The binder covers a largely helical surface of a DUF982 domain-containing protein from Rhizobium tubonense, where exposed hydrophobic side chains lie among polar and charged ones beside a connecting loop. It is an antibody Fv, numbered sequentially along each chain. Binder residues are marked heavy or light, and all others belong to the target. Every structure, gain and loss described here is a computational estimate, not a measurement.

Target sequence: MQEQNRPSLIFTARKSLWRWEIKRMLSDMDWSRGIYVSTTGAEVFQLIDNTRSALKLLMNAWPVSDGRQFVNAMVLCQSVLDGQLDPDRARDAFIEAAWEANVVVRERAKSHP

Starting design: VH: QVQLVQSGAEVKKPGSSVKVSCKASGGRISVQRISWVRQAPGQGLEWMGWINAVLEMENYAQKFQGRVIITADESSNTAYMELNSLKSEDTAVYYCAKVTMYYNLPGDKYLTFALDIWGQGTMVTVSS VL: DIVLTQTPLSLPVSLGDQASISCRSSQSLLDSNGNSFLHWYLQKPGQSPKLLIYKASNRASGVPDRFSGSGSGTDFTLKISRVEAEDLGVYFCSQSHTRRPTTFGAGTKLELK

Predicted complex (target, then binder):
């Protein structure tokens, strides 16, 4: 139930415009191409394919809490959430932060089922 | 520019609950970290917890763990703080505030968080 | 939890005076990279708090340059070079970090003699 922020019955009763804005907002956070990330030294990988998941990882489980690329990634992720930046710009910043912190990053396989 | 407007004052009896609302304008509340802070009459500020709804993250001060519930509703652009099992010492003004990331540009290595936009406060009085 | 101790608790002044307010932290607010997570707020009578200084010494937007913050680690000072009537109220220091509870000092009331 990840729908706690979904439009209320009021939006449904009036028009679908608000639902369209919410759907657009969610897709604006998706990255064009996800990446596999391991904060455990290449032992356990997780797929990061959107700005929300990236920012959550930076806040909760990142191995450092400073660094130029870490700060840049945090700021750009928030800018995407605010609707002010292309999500792929946050993706690029996140990858740079991972390199800075020695977090292992791998591109998604192209021919995955 | 985000602005935060809170619900009106409430008078409650001991043992009851209160739910204070914090409505945002000029931005979407679900993408912000919203903190709740209270201030008893003539006393200092006391942090209660925060929510970041879109990240599905929340954190509560240990003193309030189990009594406070912080939520947000995207459709109404409103955050809520509910405090249960009220006691007379819960009499206070309750504030919501937006957390903002601060850094020095360019190329700052250090990020901090501060409460820069505050609601007007909601007085909650708990008396027999 | 980190305890912040402010001194003095009350500071009577005349307009035009220099004012100095101290905040001492029970634990260092300095991370391994020299950052101090200490902020100052002003609460004017009947108003909600307003951010004044962040990260020990940086003025928030719109804050006059007569306000200055200094200090590092455990000892911090807020100075007002020339007190004006609009500066009267209660000053709070605060610390905030992603992974620990936010705490506030007890406040220093700046008031006319």
């Amino acid at each position: 139930m990840q729908e706690q922020n979904r439009p209320s019955l009021i939006f449904t009763a009036r028009k679908s415009l608000w639902r369209w804005e919410i759907k657009r907002m969610l897709s604006d956070m998706d990255w064009s191409r996800g990446i596999y990330v391991s904060t455990t030294g290449a032992e356990v990988f997780q797929l990061i394919d959107n700005t929300r998941s990236a920012l959550k990882l930076l806040m909760n489980a990142w191995p450092v809490s400073d660094g130029r690329q870490f700060v840049n990634a945090m700021v750009l992720c928030q800018s995407v959430l605010d609707g002010q930046l292309d999500p792929d710009r946050a993706r690029d910043a996140f990858i740079e932060a991972a390199w800075e912190a020695n977090v292992v990053v791998r591109e998604r396989a192209k021919s995955h089922p | 520019q985000v602005q935060l407007v809170q619900s009106g004052a409430e008078v409650k009896k001991p043992g009851s609950s209160v739910k204070v609302s914090c409505k945002a304008s000029g931005g979407r509340i679900s993408v912000q970290r919203i903190s709740w802070v209270r201030q008893a009459p003539g006393q200092g500020l006391e942090w209660m917890g925060w929510i970041n709804a879109v990240l599905e993250m929340e954190n509560y001060a240990q003193k309030f763990q189990g009594r406070v519930i912080i939520t947000a509703d995207e459709s109404s652009n409103t955050a809520y703080m509910e405090l249960n099992s009220l006691k007379s010492e819960d009499t206070a003004v309750y504030y919501c505030a937006k957390v903002t990331m601060y850094y020095n540009l360019p190329g700052d290595k250090y990020l901090t968080f501060a409460l820069d936009i505050w609601g007007q406060g909601t007085m909650v009085t708990v008396s027999s | 939890d980190i305890v912040l101790t402010q001194t003095p608790l009350s500071l009577p002044v005349s307009l035009g005076d220099q004012a100095s307010i101290s905040c001492r932290s029970s634990q260092s607010l300095l991370d391994s990279n020299g950052n101090s997570f200490l902020h100052w707020y002003l609460q004017k009578p009947g108003q909600s708090p307003k951010l004044l200084i962040y990260k020990a010494s940086n003025r928030a937007s719109g804050v006059p340059d007569r306000f200055s913050g200094s200090g590092s680690g455990t000892d911090f000072t807020l100075k007002i070079s020339r007190v004006e009537a609009e500066d009267l109220g209660v000053y709070f220091c605060s610390q905030s970090h992603t992974r620990r509870p936010t705490t506030f000092g007890a406040g220093t009331k700046l008031e006319l003699k």

Trial 1 makes heavy Arg28Trp, Val54Tyr and Met57Gln, and the predicted interaction is weaker than at the start. In CDR-H2, heavy Tyr54 adds contacts with target Leu26 and Leu81, but heavy Gln57 only grazes Lys56, Met59 and Asn60, against which the methionine packed. The pose shifts, and that lost packing may outweigh the additions. The starting sequence remains the working design.

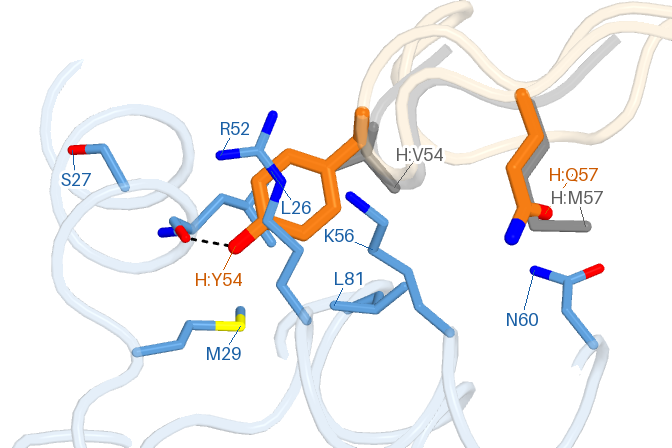
Heavy Val54Tyr and Met57Gln, with old side chains gray and new ones orange, near target Leu26, Arg52, Lys56 and Asn60 in blue. Dashes in these pictures mark polar contacts in a single prediction; only those that persist from model to model count as bonds in the text.

Trial 2 combines heavy Leu55Tyr, Gly107Val, Lys109Tyr and Leu111Tyr, and the modelled interface is far less stable. Heavy Leu55 had rested against target Arg52, Leu55 and Met59, and heavy Leu111 against target Val71 and Met74. Tyrosines may be too bulky there, but the variant has no reliable pose to confirm it.

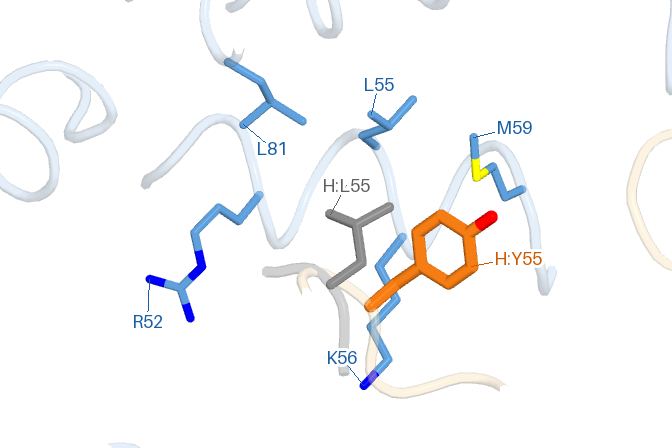
Heavy Leu55Tyr, overlaid on the earlier pose, beside target Arg52, Leu55 and Met59.

Trial 3 checks heavy Arg28Met, Val31Leu and Phe113Trp, which compute as a downgrade. Heavy Trp113 gains packing with target Met59 and Met74, but the pose moves and CDR-H1 loosens. Heavy Leu31 lacks the valine's backbone hydrogen bond to target Gln78 and its close fit against Leu81, while heavy Gln32 releases target Asp82.

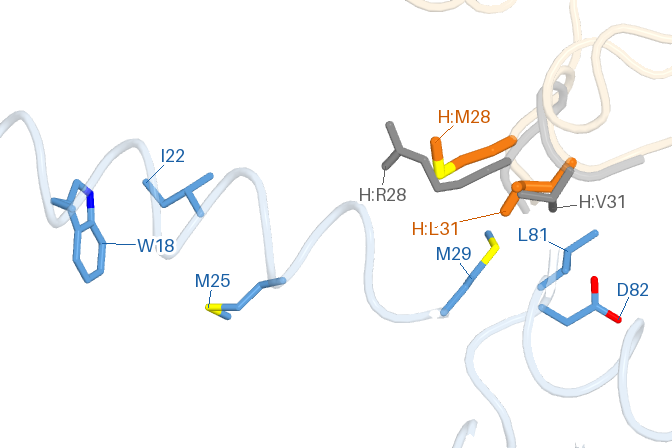
Heavy Val31Leu and Arg28Met near target Met25, Met29, Leu81 and Asp82.

Trial 4 introduces heavy Val54Ile, heavy Lys109Tyr and light Thr98Leu, and predicted engagement intensifies. Heavy Ile54 keeps the contact with target Arg52. Where their predecessors made only glancing contact, heavy Tyr109 lies against target Val75 and Leu76, and light Leu98 against target Met59 and Phe70. Covering these nonpolar patches plausibly helps, as may new light-chain hydrogen bonds to the target backbone in the shifted pose. All three mutations enter the working design.

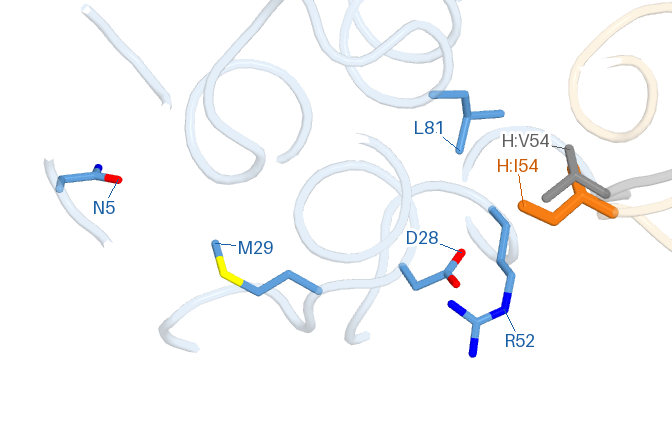
Heavy Val54Ile near target Met29, Arg52 and Leu81.

Trial 5, with heavy Glu56Lys, heavy Met101Glu and light Arg99His, is predicted to perform far worse than the working design. No dependable pose emerges. Glutamate brings a charge where heavy Met101 met target Leu55, Met59, Met74 and Gln78. Histidine is probably too short to reproduce the hydrogen bonds from light Arg99 to the backbone of target Leu58, Met59 and Trp62.

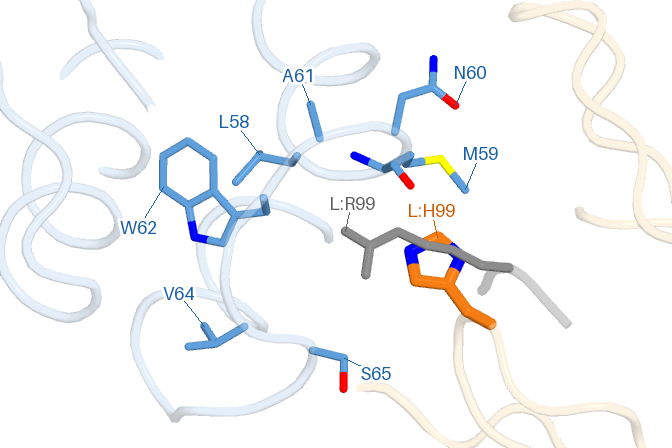
Light Arg99His beside target Leu58, Met59 and Trp62.

Trial 6 brings heavy Gly27Thr, Gln32Glu, Arg33Asn and Leu55Ser, a large computed regression. The variant cannot be placed with confidence, but the old contacts suggest liabilities. Heavy Glu32 would put a negative charge beside target Asp82, the glutamine's hydrogen-bond partner, and heavy Ser55 would remove most of the leucine's packing surface.

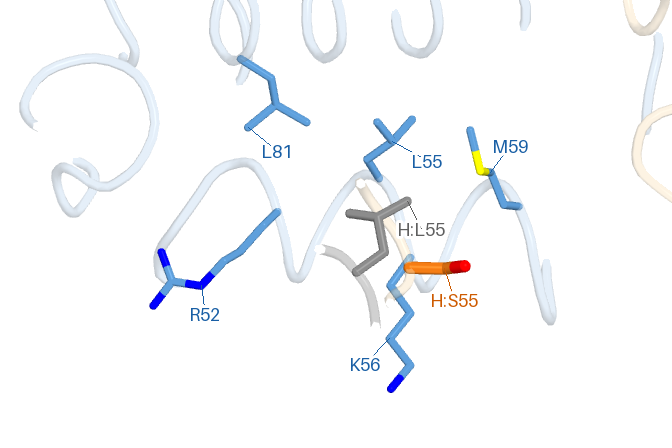
Heavy Leu55Ser, overlaid on the earlier pose, near target Arg52, Leu55, Lys56 and Met59.

Trial 7 makes heavy Val31Tyr, Arg33Tyr and Leu55Gln with light Asp31Glu, and the predicted interaction is much weaker. With no trustworthy pose, the causes are uncertain. Heavy Tyr31 may crowd target Gln78 and Leu81, heavy Gln55 puts an amide into a hydrophobic contact, and light Glu31 retains a negative charge near target Asp66.

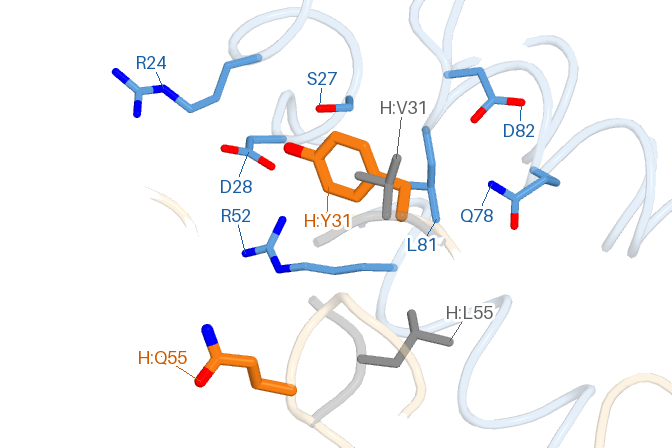
Heavy Val31Tyr and Leu55Gln, overlaid on the earlier pose, near target Arg52, Gln78 and Leu81.

Trial 8 combines heavy Val31Thr, Met57Leu and Asp108Glu with light Asn33Arg, and the modelled interface is plausibly more stable. Heavy Thr31 and Leu57 preserve their predecessors' contacts. Heavy Glu108 forms a salt bridge to target Arg68 that the shorter aspartate lacked, a possible source of the gain. Light Arg33, however, gives up a hydrogen bond to the target Asp66 backbone and sits near the like charge of Arg68. All four mutations carry forward.

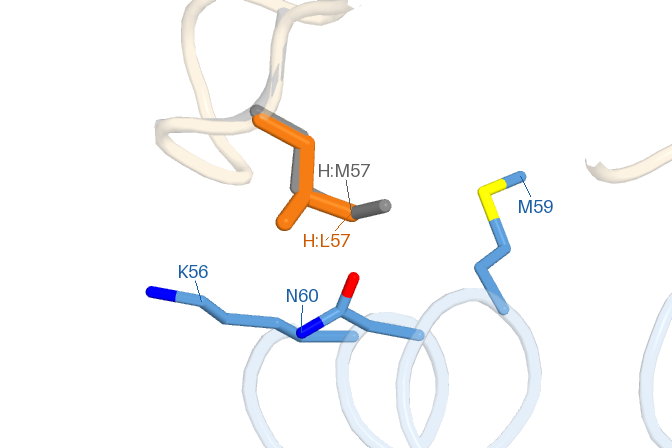
Heavy Met57Leu beside target Lys56, Met59 and Asn60, with the old binder overlaid on the new pose.

Trial 9 checks heavy Ile54Leu, Leu57Ile and Tyr109Phe with light Arg33Ser, and in silico they look like a downgrade. Heavy Leu54 trades target Met25 for Met29, Arg52 and Leu81, and heavy Ile57 keeps the same partners. The cost may lie in CDR-H3, where heavy Phe109 holds target Val75 but not Leu76, and the heavy Glu108 salt bridge disappears.

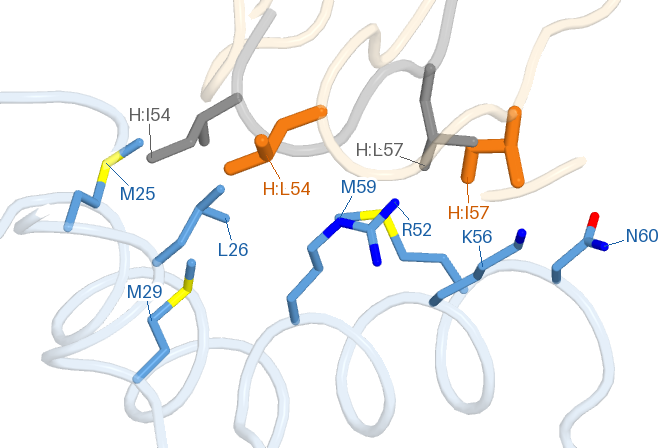
Heavy Ile54Leu and Leu57Ile near target Met29, Arg52, Lys56 and Met59.

Trial 10 introduces heavy Arg28Asn, Leu57Gln and Tyr102Trp, and predicted engagement wanes. Heavy Gln57 exchanges the leucine's packing for a hydrogen bond to target Asn60. Heavy Trp102 reaches target Met74 but loses the tyrosine's hydrogen bond to Ser79. The new contacts apparently do not repay the losses.

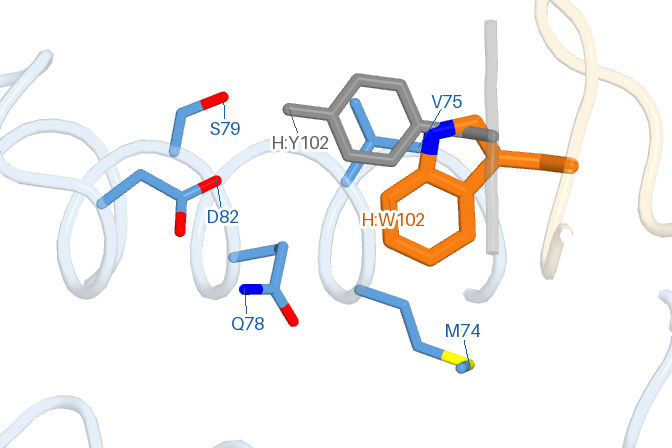
Heavy Tyr102Trp beside target Met74, Val75, Gln78 and Ser79.

Trial 11, with heavy Arg33Met, heavy Tyr102Ile and light His97Arg, is predicted to perform worse than the working design. Heavy Ile102 retains target Val75 but leaves Gln78 and Ser79, and heavy Tyr109 slips off target Leu76. The other mutated positions make little contact before or after, so thinner coverage of this helix may be responsible.

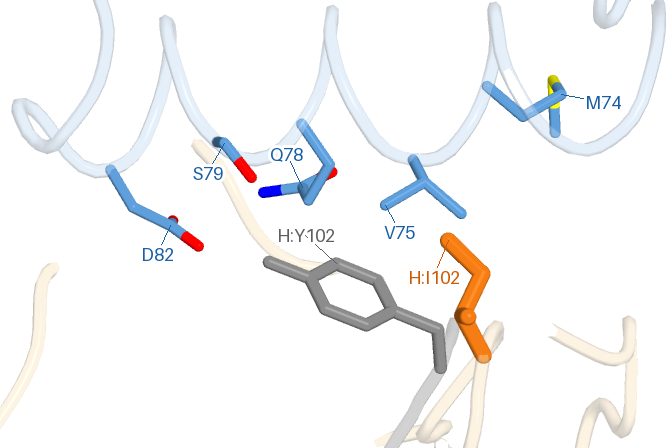
Heavy Tyr102Ile beside target Val75, Gln78 and Ser79.

Trial 12 brings heavy Tyr102Trp with light Asp31Asn and Arg99Gln, a computed regression. Light Asn31 replaces a like-charge pairing with a hydrogen bond to target Asp66, although light Ser32 loses its own bonds there as the pose shifts. Light Gln99 merely rests on target Asn60, and the loss of the arginine's bonds to the target backbone is a likely cost.

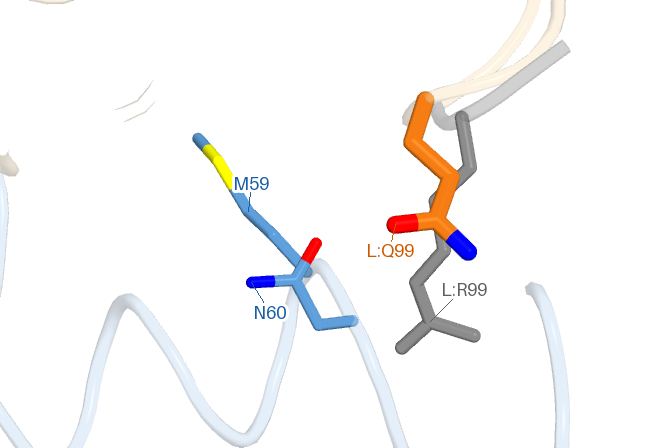
Light Arg99Gln near target Met59 and Asn60, with the old binder overlaid on the new pose.

Trial 13 makes heavy Thr31Ser, Met101Phe and Leu111Ser with light Ser32Asn, and the predicted interaction is weaker. In an altered pose, heavy Phe101 leaves target Met59 and Gln78 for Val71 and Val75. The small new serines give up packing, heavy Ser31 with target Leu81 and heavy Ser111 with target Val71 and Met74. Light Asn32 bonds to the target Pro63 backbone instead of Asp66.

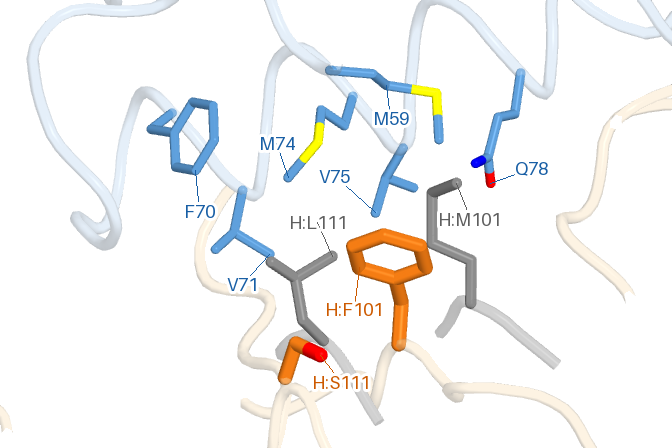
Heavy Met101Phe and Leu111Ser near target Met59, Val71, Met74 and Val75.

Trial 14 combines heavy Asn52Lys, Tyr102Thr and Tyr103Glu, and the modelled interface is plausibly more stable. Heavy Lys52 lies along target Met59, which the asparagine only brushed, and hydrogen-bonds to Gln78. Heavy Thr102 covers target Met74 and Val75 while giving up Gln78 and Ser79, and heavy Glu103 hardly meets the target. The lysine's long reach may compensate for the smaller threonine. All three mutations join the working design.

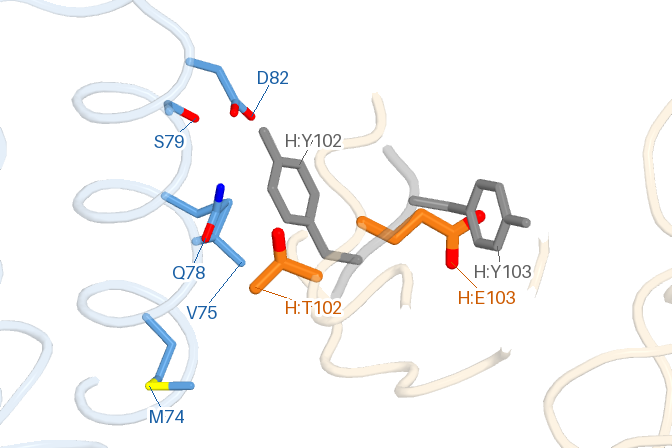
Heavy Tyr102Thr and Tyr103Glu near target Met74, Val75 and Gln78.

Trial 15 checks heavy Arg33Asn, heavy Lys52Pro and light Arg99Leu, which compute as a severe downgrade. No pose is convincing. Neither heavy Pro52 nor light Leu99 can donate side-chain hydrogen bonds, so the links to target Gln78 and the backbone around Met59 are presumably lost.

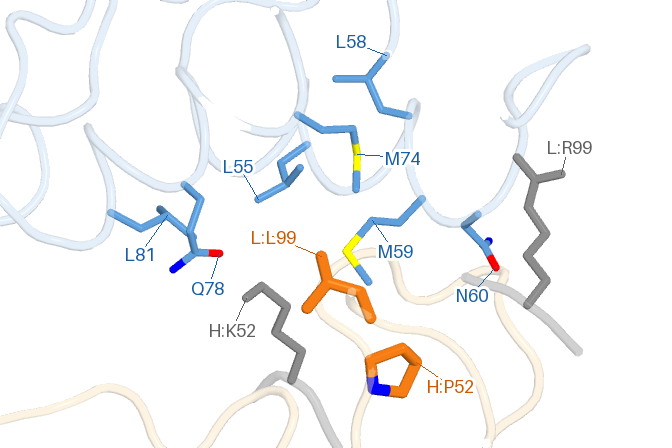
Light Arg99Leu and heavy Lys52Pro, overlaid on the earlier pose, near target Leu58, Met59 and Gln78.

Trial 16 introduces heavy Arg28Tyr with light Ser32Thr and Leu98Glu, and predicted engagement falls sharply. Heavy Tyr28 gains packing with target Trp18 and Met25, and light Thr32 keeps the bonds to target Asp66. Light Glu98 stays on target Met59 but trades Phe70 for Met74. The contacts alone do not explain so large a drop, though burying a carboxylate among methionines could.

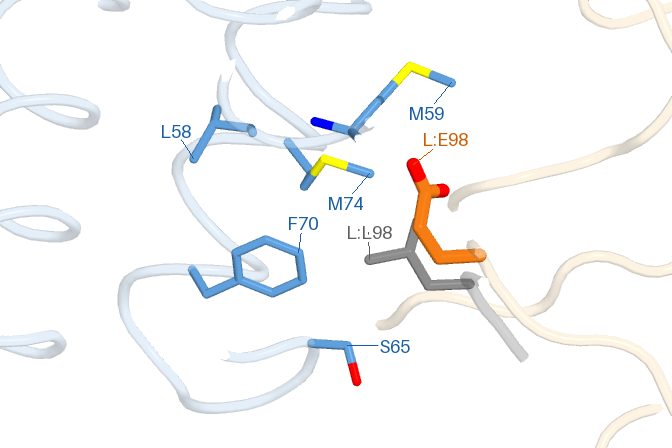
Light Leu98Glu beside target Met59, Phe70 and Met74.

Trial 17, with heavy Ile54Phe, light Ser32Lys and light Leu98Ala, is predicted to perform far worse than the working design. Heavy Phe54 exchanges target Met29 and Arg52 for target Leu55, and light Lys32 loses the bonds to target Asp66. Light Ala98 seems too small to fill the leucine's place against target Met59 and Phe70.

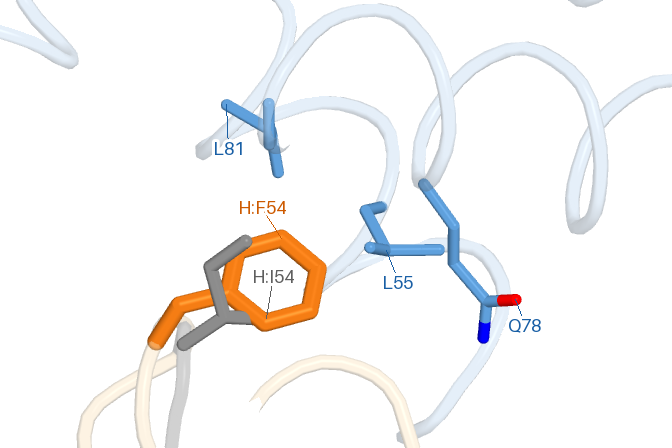
Heavy Ile54Phe near target Leu55, Gln78 and Leu81, with the old binder overlaid on the new pose.

The best design overall comes from trial 14 and carries the mutations of trials 4, 8 and 14. It is predicted to be far better than the start, with a confidently modelled interface.

Final design: VH: QVQLVQSGAEVKKPGSSVKVSCKASGGRISTQRISWVRQAPGQGLEWMGWIKAILELENYAQKFQGRVIITADESSNTAYMELNSLKSEDTAVYYCAKVTMTENLPGEYYLTFALDIWGQGTMVTVSS VL: DIVLTQTPLSLPVSLGDQASISCRSSQSLLDSRGNSFLHWYLQKPGQSPKLLIYKASNRASGVPDRFSGSGSGTDFTLKISRVEAEDLGVYFCSQSHLRRPTTFGAGTKLELK

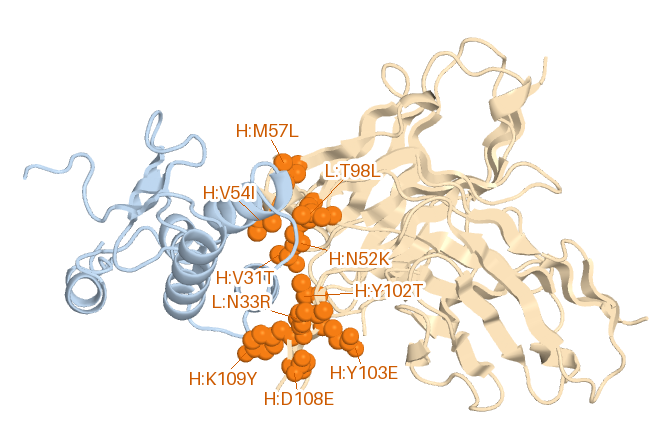
The final complex, with the target pale blue, the binder pale orange and side chains changed from the start as orange spheres.

Because mutations always come in groups, preferences at single positions are inferences. The predictions favor aliphatic cover for the target's helices: heavy Ile54 on target Met29, Arg52 and Leu81, heavy Leu55 and Leu57 around target Lys56, and heavy Met101 and light Leu98 on target Met59. Heavy Thr102, Tyr109 and Leu111 extend the packing from target Phe70 to Leu76.

They also favor well-placed hydrogen bonds: heavy Lys52 and the backbone of a compact, branched heavy Thr31 to target Gln78, heavy Gln32 to target Asp82, and light Ser32 to target Asp66. Light Arg99 supplies a long donor for the backbone of target Leu58, Met59 and Trp62. The predictions argue against replacing that arginine or heavy Leu55, and against aromatics at heavy 54, bulk at heavy 31, glutamine at heavy 57, acids at heavy 101 or light 98, and small side chains at heavy 111 or light 98.